The target is an Ig-like domain-containing protein from Papilionoidea.

Target sequence: MYFKIITLHLLVGALTITAIDLDVTGEWKTDLGWEVICTWETWRNDTLQSVRLYNNGQQFMIYRPEKHGQSRTEIFRTPEKIMNVDCAITTDKGQKGRCILILEPYQPPLYDFTYTCEVSGERPMFRMGKKDFHVRVLVPPSNAELTVITSNDPSSPRVTLNCSSSGLPAPSLQWTVGDNKVQADFARRGWNGTSKLWQSWSSFTYTRSDPTQIVACTPEASSNSEIIRGKKAVLHI

Starting nanobody, numbered sequentially rather than by an antibody scheme: QLQLVESGGGLVQAGGSMRLSCAASRNIRNYSMGWHRQAPGKQRELVAKILRTYTFYADSVKGRFTISRDNTKNTVYLQMNSLKVEDTAVYYCAAFVGSELQWYWGQGTQVTVSS

This is the structural model for those sequences.
Amino acid sequence: MYFKIITLHLLVGALTITAIDLDVTGEWKTDLGWEVICTWETWRNDTLQSVRLYNNGQQFMIYRPEKHGQSRTEIFRTPEKIMNVDCAITTDKGQKGRCILILEPYQPPLYDFTYTCEVSGERPMFRMGKKDFHVRVLVPPSNAELTVITSNDPSSPRVTLNCSSSGLPAPSLQWTVGDNKVQADFARRGWNGTSKLWQSWSSFTYTRSDPTQIVACTPEASSNSEIIRGKKAVLHI
Amino acid sequence: QLQLVESGGGLVQAGGSMRLSCAASRNIRNYSMGWHRQAPGKQRELVAKILRTYTFYADSVKGRFTISRDNTKNTVYLQMNSLKVEDTAVYYCAAFVGSELQWYWGQGTQVTVSS
Repeated sequence: MYFKIITLHLLVGALTITAIDLDVTGEWKTDLGWEVICTWETWRNDTLQSVRLYNNGQQFMIYRPEKHGQSRTEIFRTPEKIMNVDCAITTDKGQKGRCILILEPYQPPLYDFTYTCEVSGERPMFRMGKKDFHVRVLVPPSNAELTVITSNDPSSPRVTLNCSSSGLPAPSLQWTVGDNKVQADFARRGWNGTSKLWQSWSSFTYTRSDPTQIVACTPEASSNSEIIRGKKAVLHI
Repeated sequence: QLQLVESGGGLVQAGGSMRLSCAASRNIRNYSMGWHRQAPGKQRELVAKILRTYTFYADSVKGRFTISRDNTKNTVYLQMNSLKVEDTAVYYCAAFVGSELQWYWGQGTQVTVSS
């Protein structure tokens, strides 16, 4: 009985020794742009020294809390368009707080970048926490465009098809015959500097059969472990 | 050139209420908007601020003051309830425009709380 009580106290003590609880989340809001939120909760005896924000490793902001709501926030010039940043603490020593970052409205970012939130505690523990949020640019794949490249020659047993789709990142193009996935002849991509999108294209050579089959091309892209598909194109051969 | 014009200040008895308004000359939807005040002989201090739906209040005004805004009117409000003599100050509307790295200030409006 006595050893169980001692063991429980040691386990509870070990469970309360944790790093800074630091979280960075982001959301694309239509018409409003990216909203990135850094939240922190430090160890209960810590005093917040500062919060720093970085864009692609380059510091652009430091926040130092002061009493009576008057804070020192220094914002440095950055090459990216940052519409606003605002930080606030909810406890006297800054143990809990958040910073909100708003990026350029009306356009998704055209390329990936990283925001980093760094929280520095002061005495007694001098804890530090650092966490990244990776902004991934996603323009969903356009509807597939399917064309016959070779041969209106009805005596040929084979027909070659081309599929194309555009997006950001470059779409992958998945071929199927009936229900079966099939391998492309090749796939290529090119950057379109005017549209600011990747163009993907792929070819597949189909061997004619009896009965005829549905040949389909489905464009796909992924962001944050989600798969987004464009409308597939089909041809009944 | 963002312009900020405060209104709604004046004389009020302790325990009373007052609403300040700040009209902005352009869209403020993405700006950090706030109210600061300066009492005689004291430094200017932040009272409240708002960015989109996120608000902050100085401890001295929590539960008594409410900041809000109407983006269709480009206007920020400060509802002040349960006023105290210590709330007597010139109240300034302020905006931080992050894309310009620029602060903008109004001319201020006097609030006087009598006992």

All structures and outcomes here were computed, and none has been checked by experiment.

## Mutant 1: positions 31 and 96

Relative to the starting nanobody, Tyr31Glu with Phe96Tyr strengthened the predicted interaction, and this became the working design. The contacts did not show why. Position 31 still grazed target Asn84, while position 96 still rested on target Ile75 and kept its backbone hydrogen bond to Asn84.

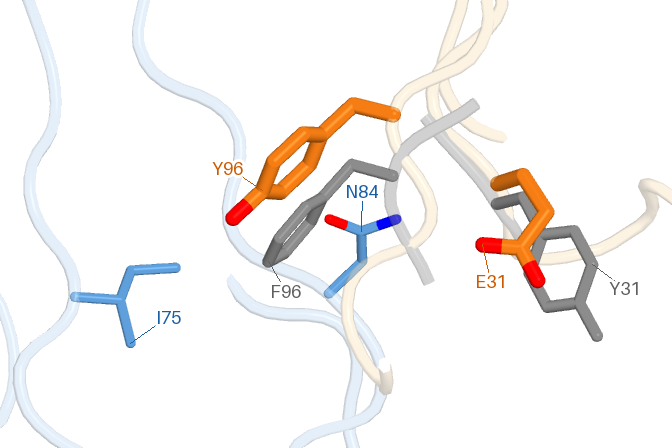
Phe96Tyr and Tyr31Glu near target Ile75 and Asn84, with old side chains gray, new ones orange and target residues blue. These views use one predicted model apiece and draw its polar contacts as dashes; only those that persist from model to model count as bonds in the text.

## Mutant 2: positions 29, 51 and 96

Predicted affinity after Arg29Gly, Leu51Tyr and Tyr96Lys was greatly reduced. The binder could no longer be placed reliably. The old side chains had touched target Leu32, Asn84, Ile102 and Ile75, so disturbed nonpolar packing was a plausible cause.

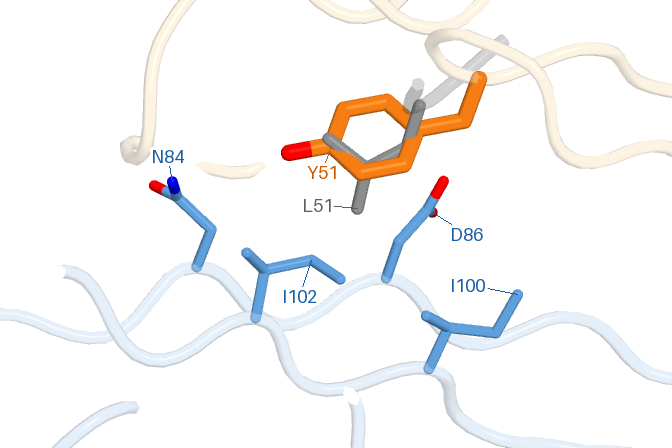
Leu51Tyr with target Asn84, Asp86, Ile100 and Ile102.

## Mutant 3: position 98

For Gly98Phe, computed binding went up, and the edit was kept. Glycine had only skimmed the surface, whereas phenylalanine settled against target Ile75, Thr78, Ile82, Met83, Asn84 and Val85. The ring probably buried a largely hydrophobic patch that CDR3 had left uncovered.

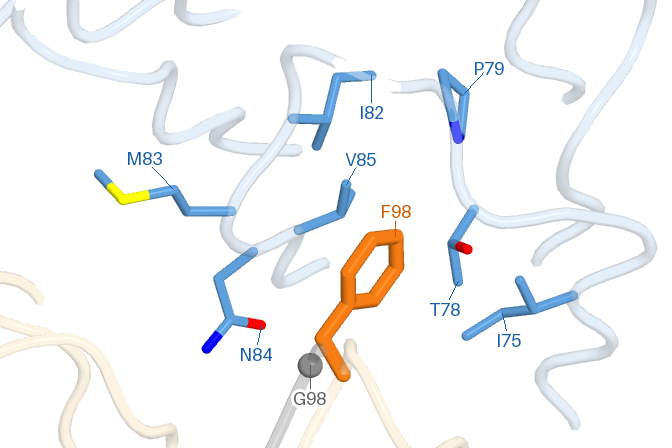
Gly98Phe with target Ile75, Thr78, Pro79 and Ile82 through Val85.

## Mutant 4: positions 32 and 52

With Ser32Glu and Arg52Met, modelled binding was far weaker than in the working design. No dependable binding mode emerged. Methionine could not reproduce Arg52's salt bridge to target Glu35 or its hydrogen bond to the target Leu32 backbone, and the new glutamate may have repelled target Asp86.

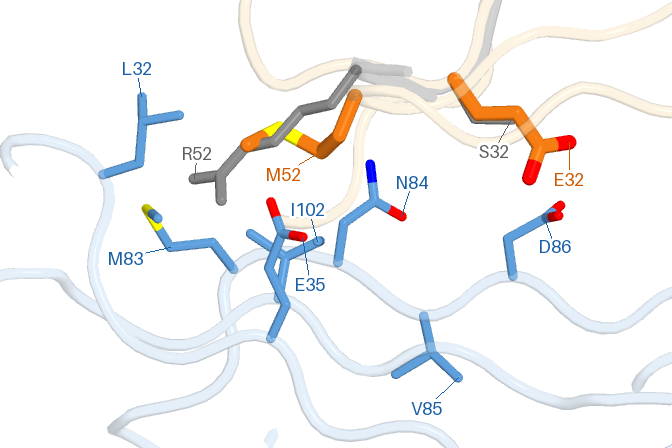
Arg52Met and Ser32Glu laid onto the earlier pose, near target Leu32, Glu35, Asn84 and Asp86.

## Mutant 5: positions 29 and 31

Arg29Ile and the reversion Glu31Tyr made the predicted interaction stronger, and both were carried forward. These positions still only brushed target Leu32 and Asn84, respectively. Binder Phe98 now also reached target Phe60 and Pro79, so the benefit may have been indirect.

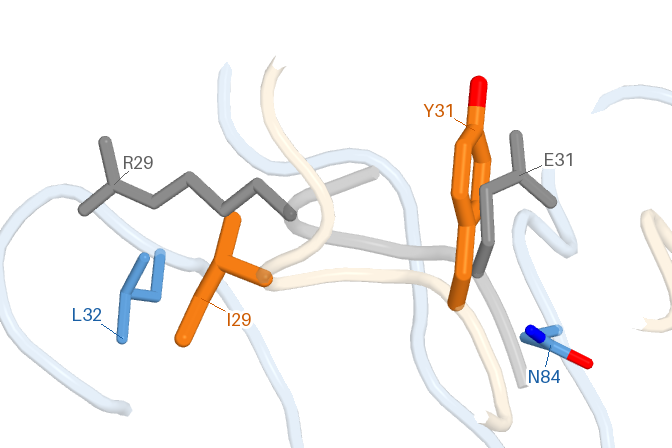
Arg29Ile and Glu31Tyr with target Leu32 and Asn84.

## Mutant 6: positions 31 and 52

After Tyr31Lys and Arg52Ile, expected affinity fell sharply. The binder's placement became uncertain. Tyr31 had made little contact, so the likelier cause was losing Arg52, which had paired with target Glu35 and lain against target Leu32 and Ile102.

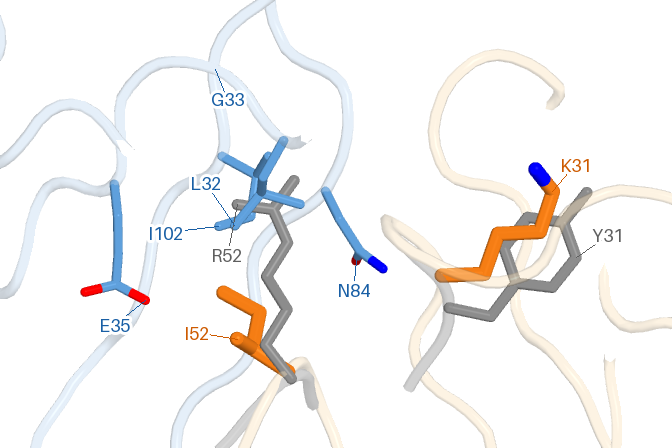
Arg52Ile and Tyr31Lys with target Leu32, Glu35, Asn84 and Ile102.

## Mutant 7: positions 51 and 56

For Leu51Phe with Phe56Asp, predicted binding was far down. Phe51 touched more of the target than leucine had. Asp56 formed a salt bridge with target Arg98, but lost the ring's contact with target Ile89 and sat near the like charge of target Asp86. Repulsion may have outweighed the gains, as may lost packing by binder Asn30 and Lys49.

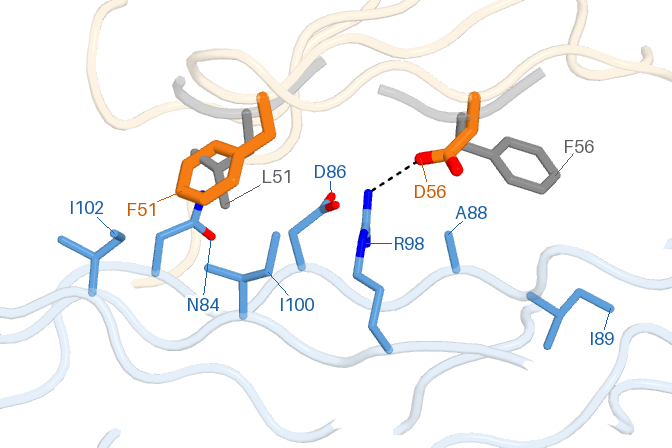
Leu51Phe and Phe56Asp with target Asp86, Ala88, Ile89, Arg98 and Ile102.

## Mutant 8: positions 32, 55 and 99

The mutant carrying Ser32Arg, Thr55Phe and Ser99Gly was predicted to bind more weakly than the working design. Position 32 traded a hydrogen bond to target Asp86 for a salt bridge, while positions 55 and 99 stayed marginal. Binder Tyr54 lost its packing against target Glu35, but the contacts gave no clear explanation.

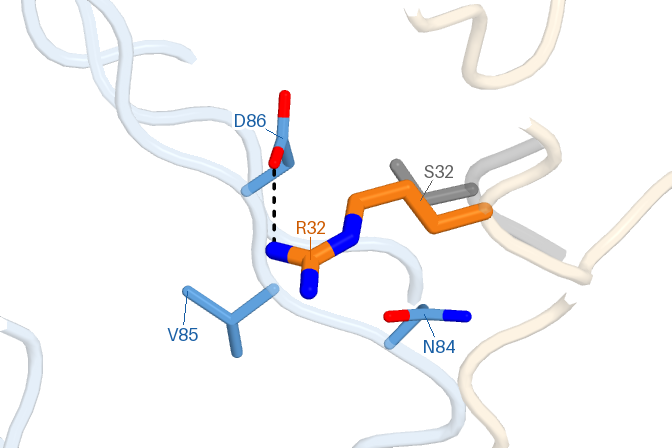
Ser32Arg with target Asn84, Val85 and Asp86.

## Mutant 9: positions 51, 52 and 96

Together, Leu51Arg, Arg52His and Tyr96Trp made the computed interaction much weaker. The complex could not be modelled with confidence. Histidine, shorter and mostly neutral, probably replaced arginine poorly at target Glu35, and Arg51 put a charge where leucine had met target Ile102.

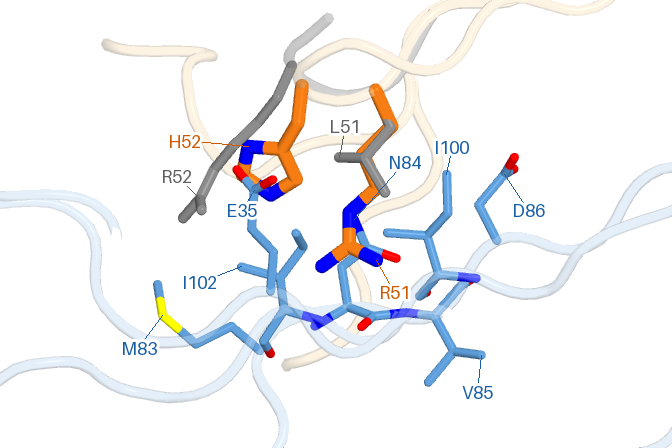
Leu51Arg and Arg52His laid onto the earlier pose, near target Glu35, Asp86 and Ile102.

## Mutant 10: positions 56 and 98

Predicted affinity after Phe56Asn and Phe98Leu was reduced. Asn56 stayed against target Ala88 and hydrogen-bonded to the target Ile89 backbone. Leu98 retained only target Ile75 and Asn84 from the ring's broad footprint, suggesting that size mattered there as well as hydrophobicity.

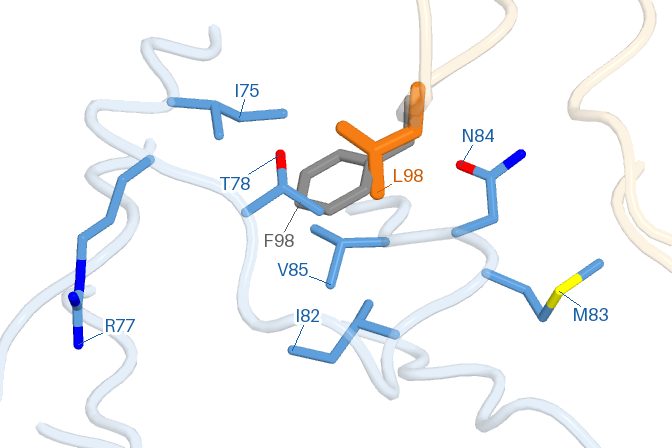
Phe98Leu with target Ile75, Thr78 and Ile82 through Val85.

## Mutant 11: position 56

For Phe56Tyr, modelled binding was essentially flat, and the working design stayed as it was. The ring kept its contact with target Ala88 but not Ile89, and the added hydroxyl found no hydrogen-bond partner.

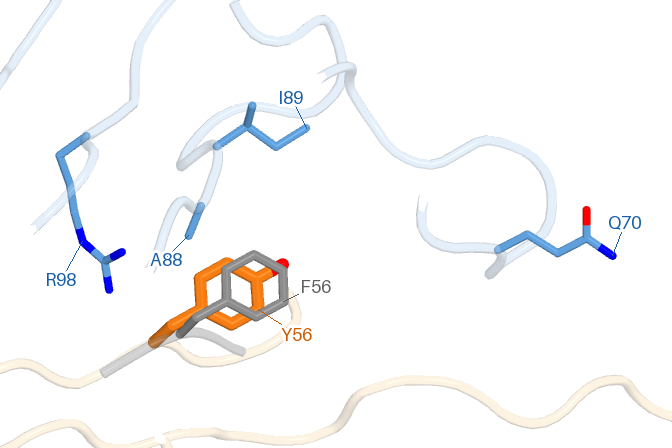
Phe56Tyr with target Gln70, Ala88, Ile89 and Arg98.

## Mutant 12: positions 51 and 54

With Leu51Tyr and Tyr54Asn, predicted binding was far weaker than in the working design. The binder adopted a different pose. The edited positions left target Glu35, Ile37, Ile100 and Ile102 for the stretch from Ile82 to Val85, apparently a poor exchange.

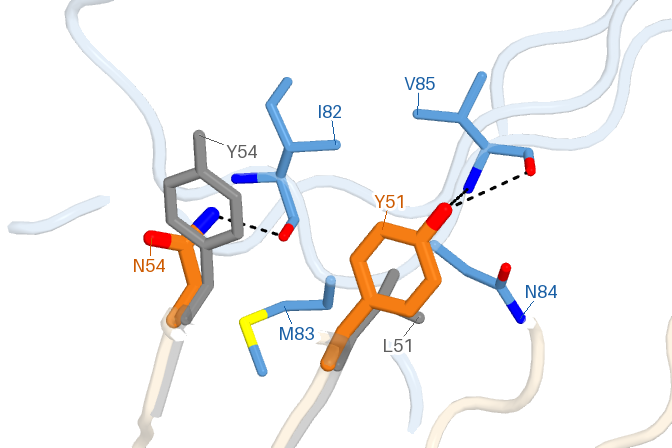
Leu51Tyr and Tyr54Asn with target Ile82 through Val85, the old binder laid onto the new pose.

## Mutant 13: position 49

Lys49Ser alone made the predicted interaction much weaker. Lysine had formed a salt bridge with target Asp86 and a hydrogen bond to the target Cys87 backbone. Serine, short and uncharged, made no lasting contact, and binder Ser32 also lost its hydrogen bond to Asp86. The lysine seemed to anchor this polar cluster.

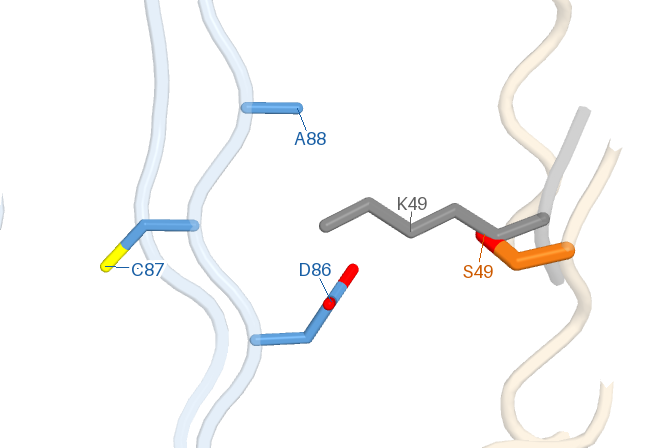
Lys49Ser with target Asp86, Cys87 and Ala88.

## Mutant 14: positions 54, 56 and 102

Computed affinity after Tyr54Leu, Phe56Tyr and Gln102Glu improved, and all three entered the working design. Leu54 gave up tyrosine's hydrogen bond to target Glu35 and lay against target Asp86, Cys87, Ala88, Arg98 and Ile100. Tyr56 reached target Glu66, while binder Glu102 made no stable contact.

Binder Lys49 gained a salt bridge to Glu66, and binder Leu46 a backbone hydrogen bond with target Gly69, although binder Arg52 and Phe98 let go of target Leu32 and Met83, respectively. This reseating may explain the gain, which could not be assigned to one edit.

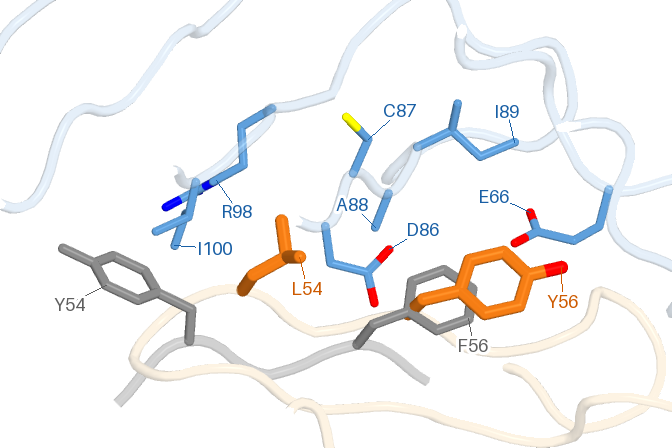
Tyr54Leu and Phe56Tyr with target Glu66, Asp86, Ala88, Arg98 and Ile100.

## Mutant 15: positions 52 and 98

For Arg52Trp with Phe98Gln, expected binding dropped steeply. No convincing arrangement of the complex remained. The edits removed both the charge facing target Glu35 and the ring covering the patch around target Ile75, and either loss could have contributed.

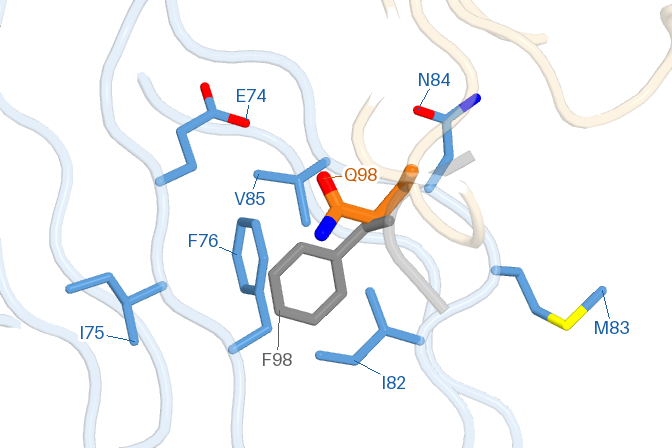
Phe98Gln with target Ile75, Phe76 and Ile82 through Val85.

## Mutant 16: positions 30 and 98

With Asn30Ile and Phe98Ser, modelled binding was weaker than in the working design. Ile30 preserved asparagine's contacts. Ser98 hydrogen-bonded to target Met83, Asn84 and Val85, which apparently did not make up for the ring's packing. The binder also lost its bonds to target Gly69 and Gln70 and its salt bridge to target Glu66.

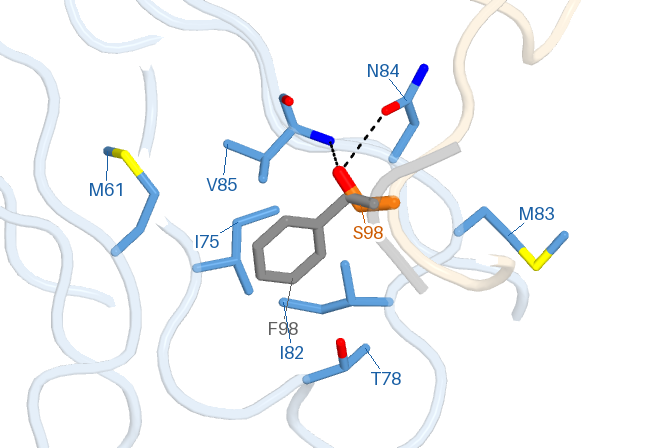
Phe98Ser with target Ile75, Thr78 and Ile82 through Val85.

## The final design and what the target wants

Mutant 14 was the best design, predicted to bind far better than the starting nanobody, with a confidently modelled interface. It carried Arg29Ile, Tyr54Leu, Phe56Tyr, Phe96Tyr, Gly98Phe and Gln102Glu.

Final sequence: QLQLVESGGGLVQAGGSMRLSCAASRNIINYSMGWHRQAPGKQRELVAKILRTLTYYADSVKGRFTISRDNTKNTVYLQMNSLKVEDTAVYYCAAYVFSELEWYWGQGTQVTVSS

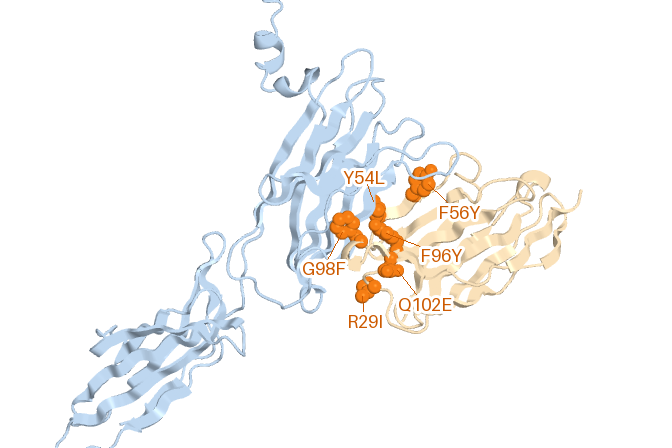
The final complex, with the target pale blue, the binder pale orange and side chains that differ from the start as orange spheres.

The predictions most clearly favored two binder residues, each supported by a single edit: a large hydrophobic ring at 98, covering target Phe60, Ile75, Pro79, Ile82 and Val85, and a long, positive lysine at 49, reaching target Asp86 and Glu66. They also appeared to favor arginine at 52, opposite target Glu35. Every mutant lacking it lost a reliable pose, although each carried other edits.

More tentatively, they favored leucines at binder positions 51 and 54, beside target Ile102 and Ile100, an aromatic ring at 56 over target Ala88, tyrosine at 96, and a small serine at 32. They argued against bulkier residues at 51, smaller or polar ones at 98, and acidic side chains near target Asp86. New hydrogen bonds or salt bridges did not rescue mutants that gave up the aromatic packing at 56 or 98.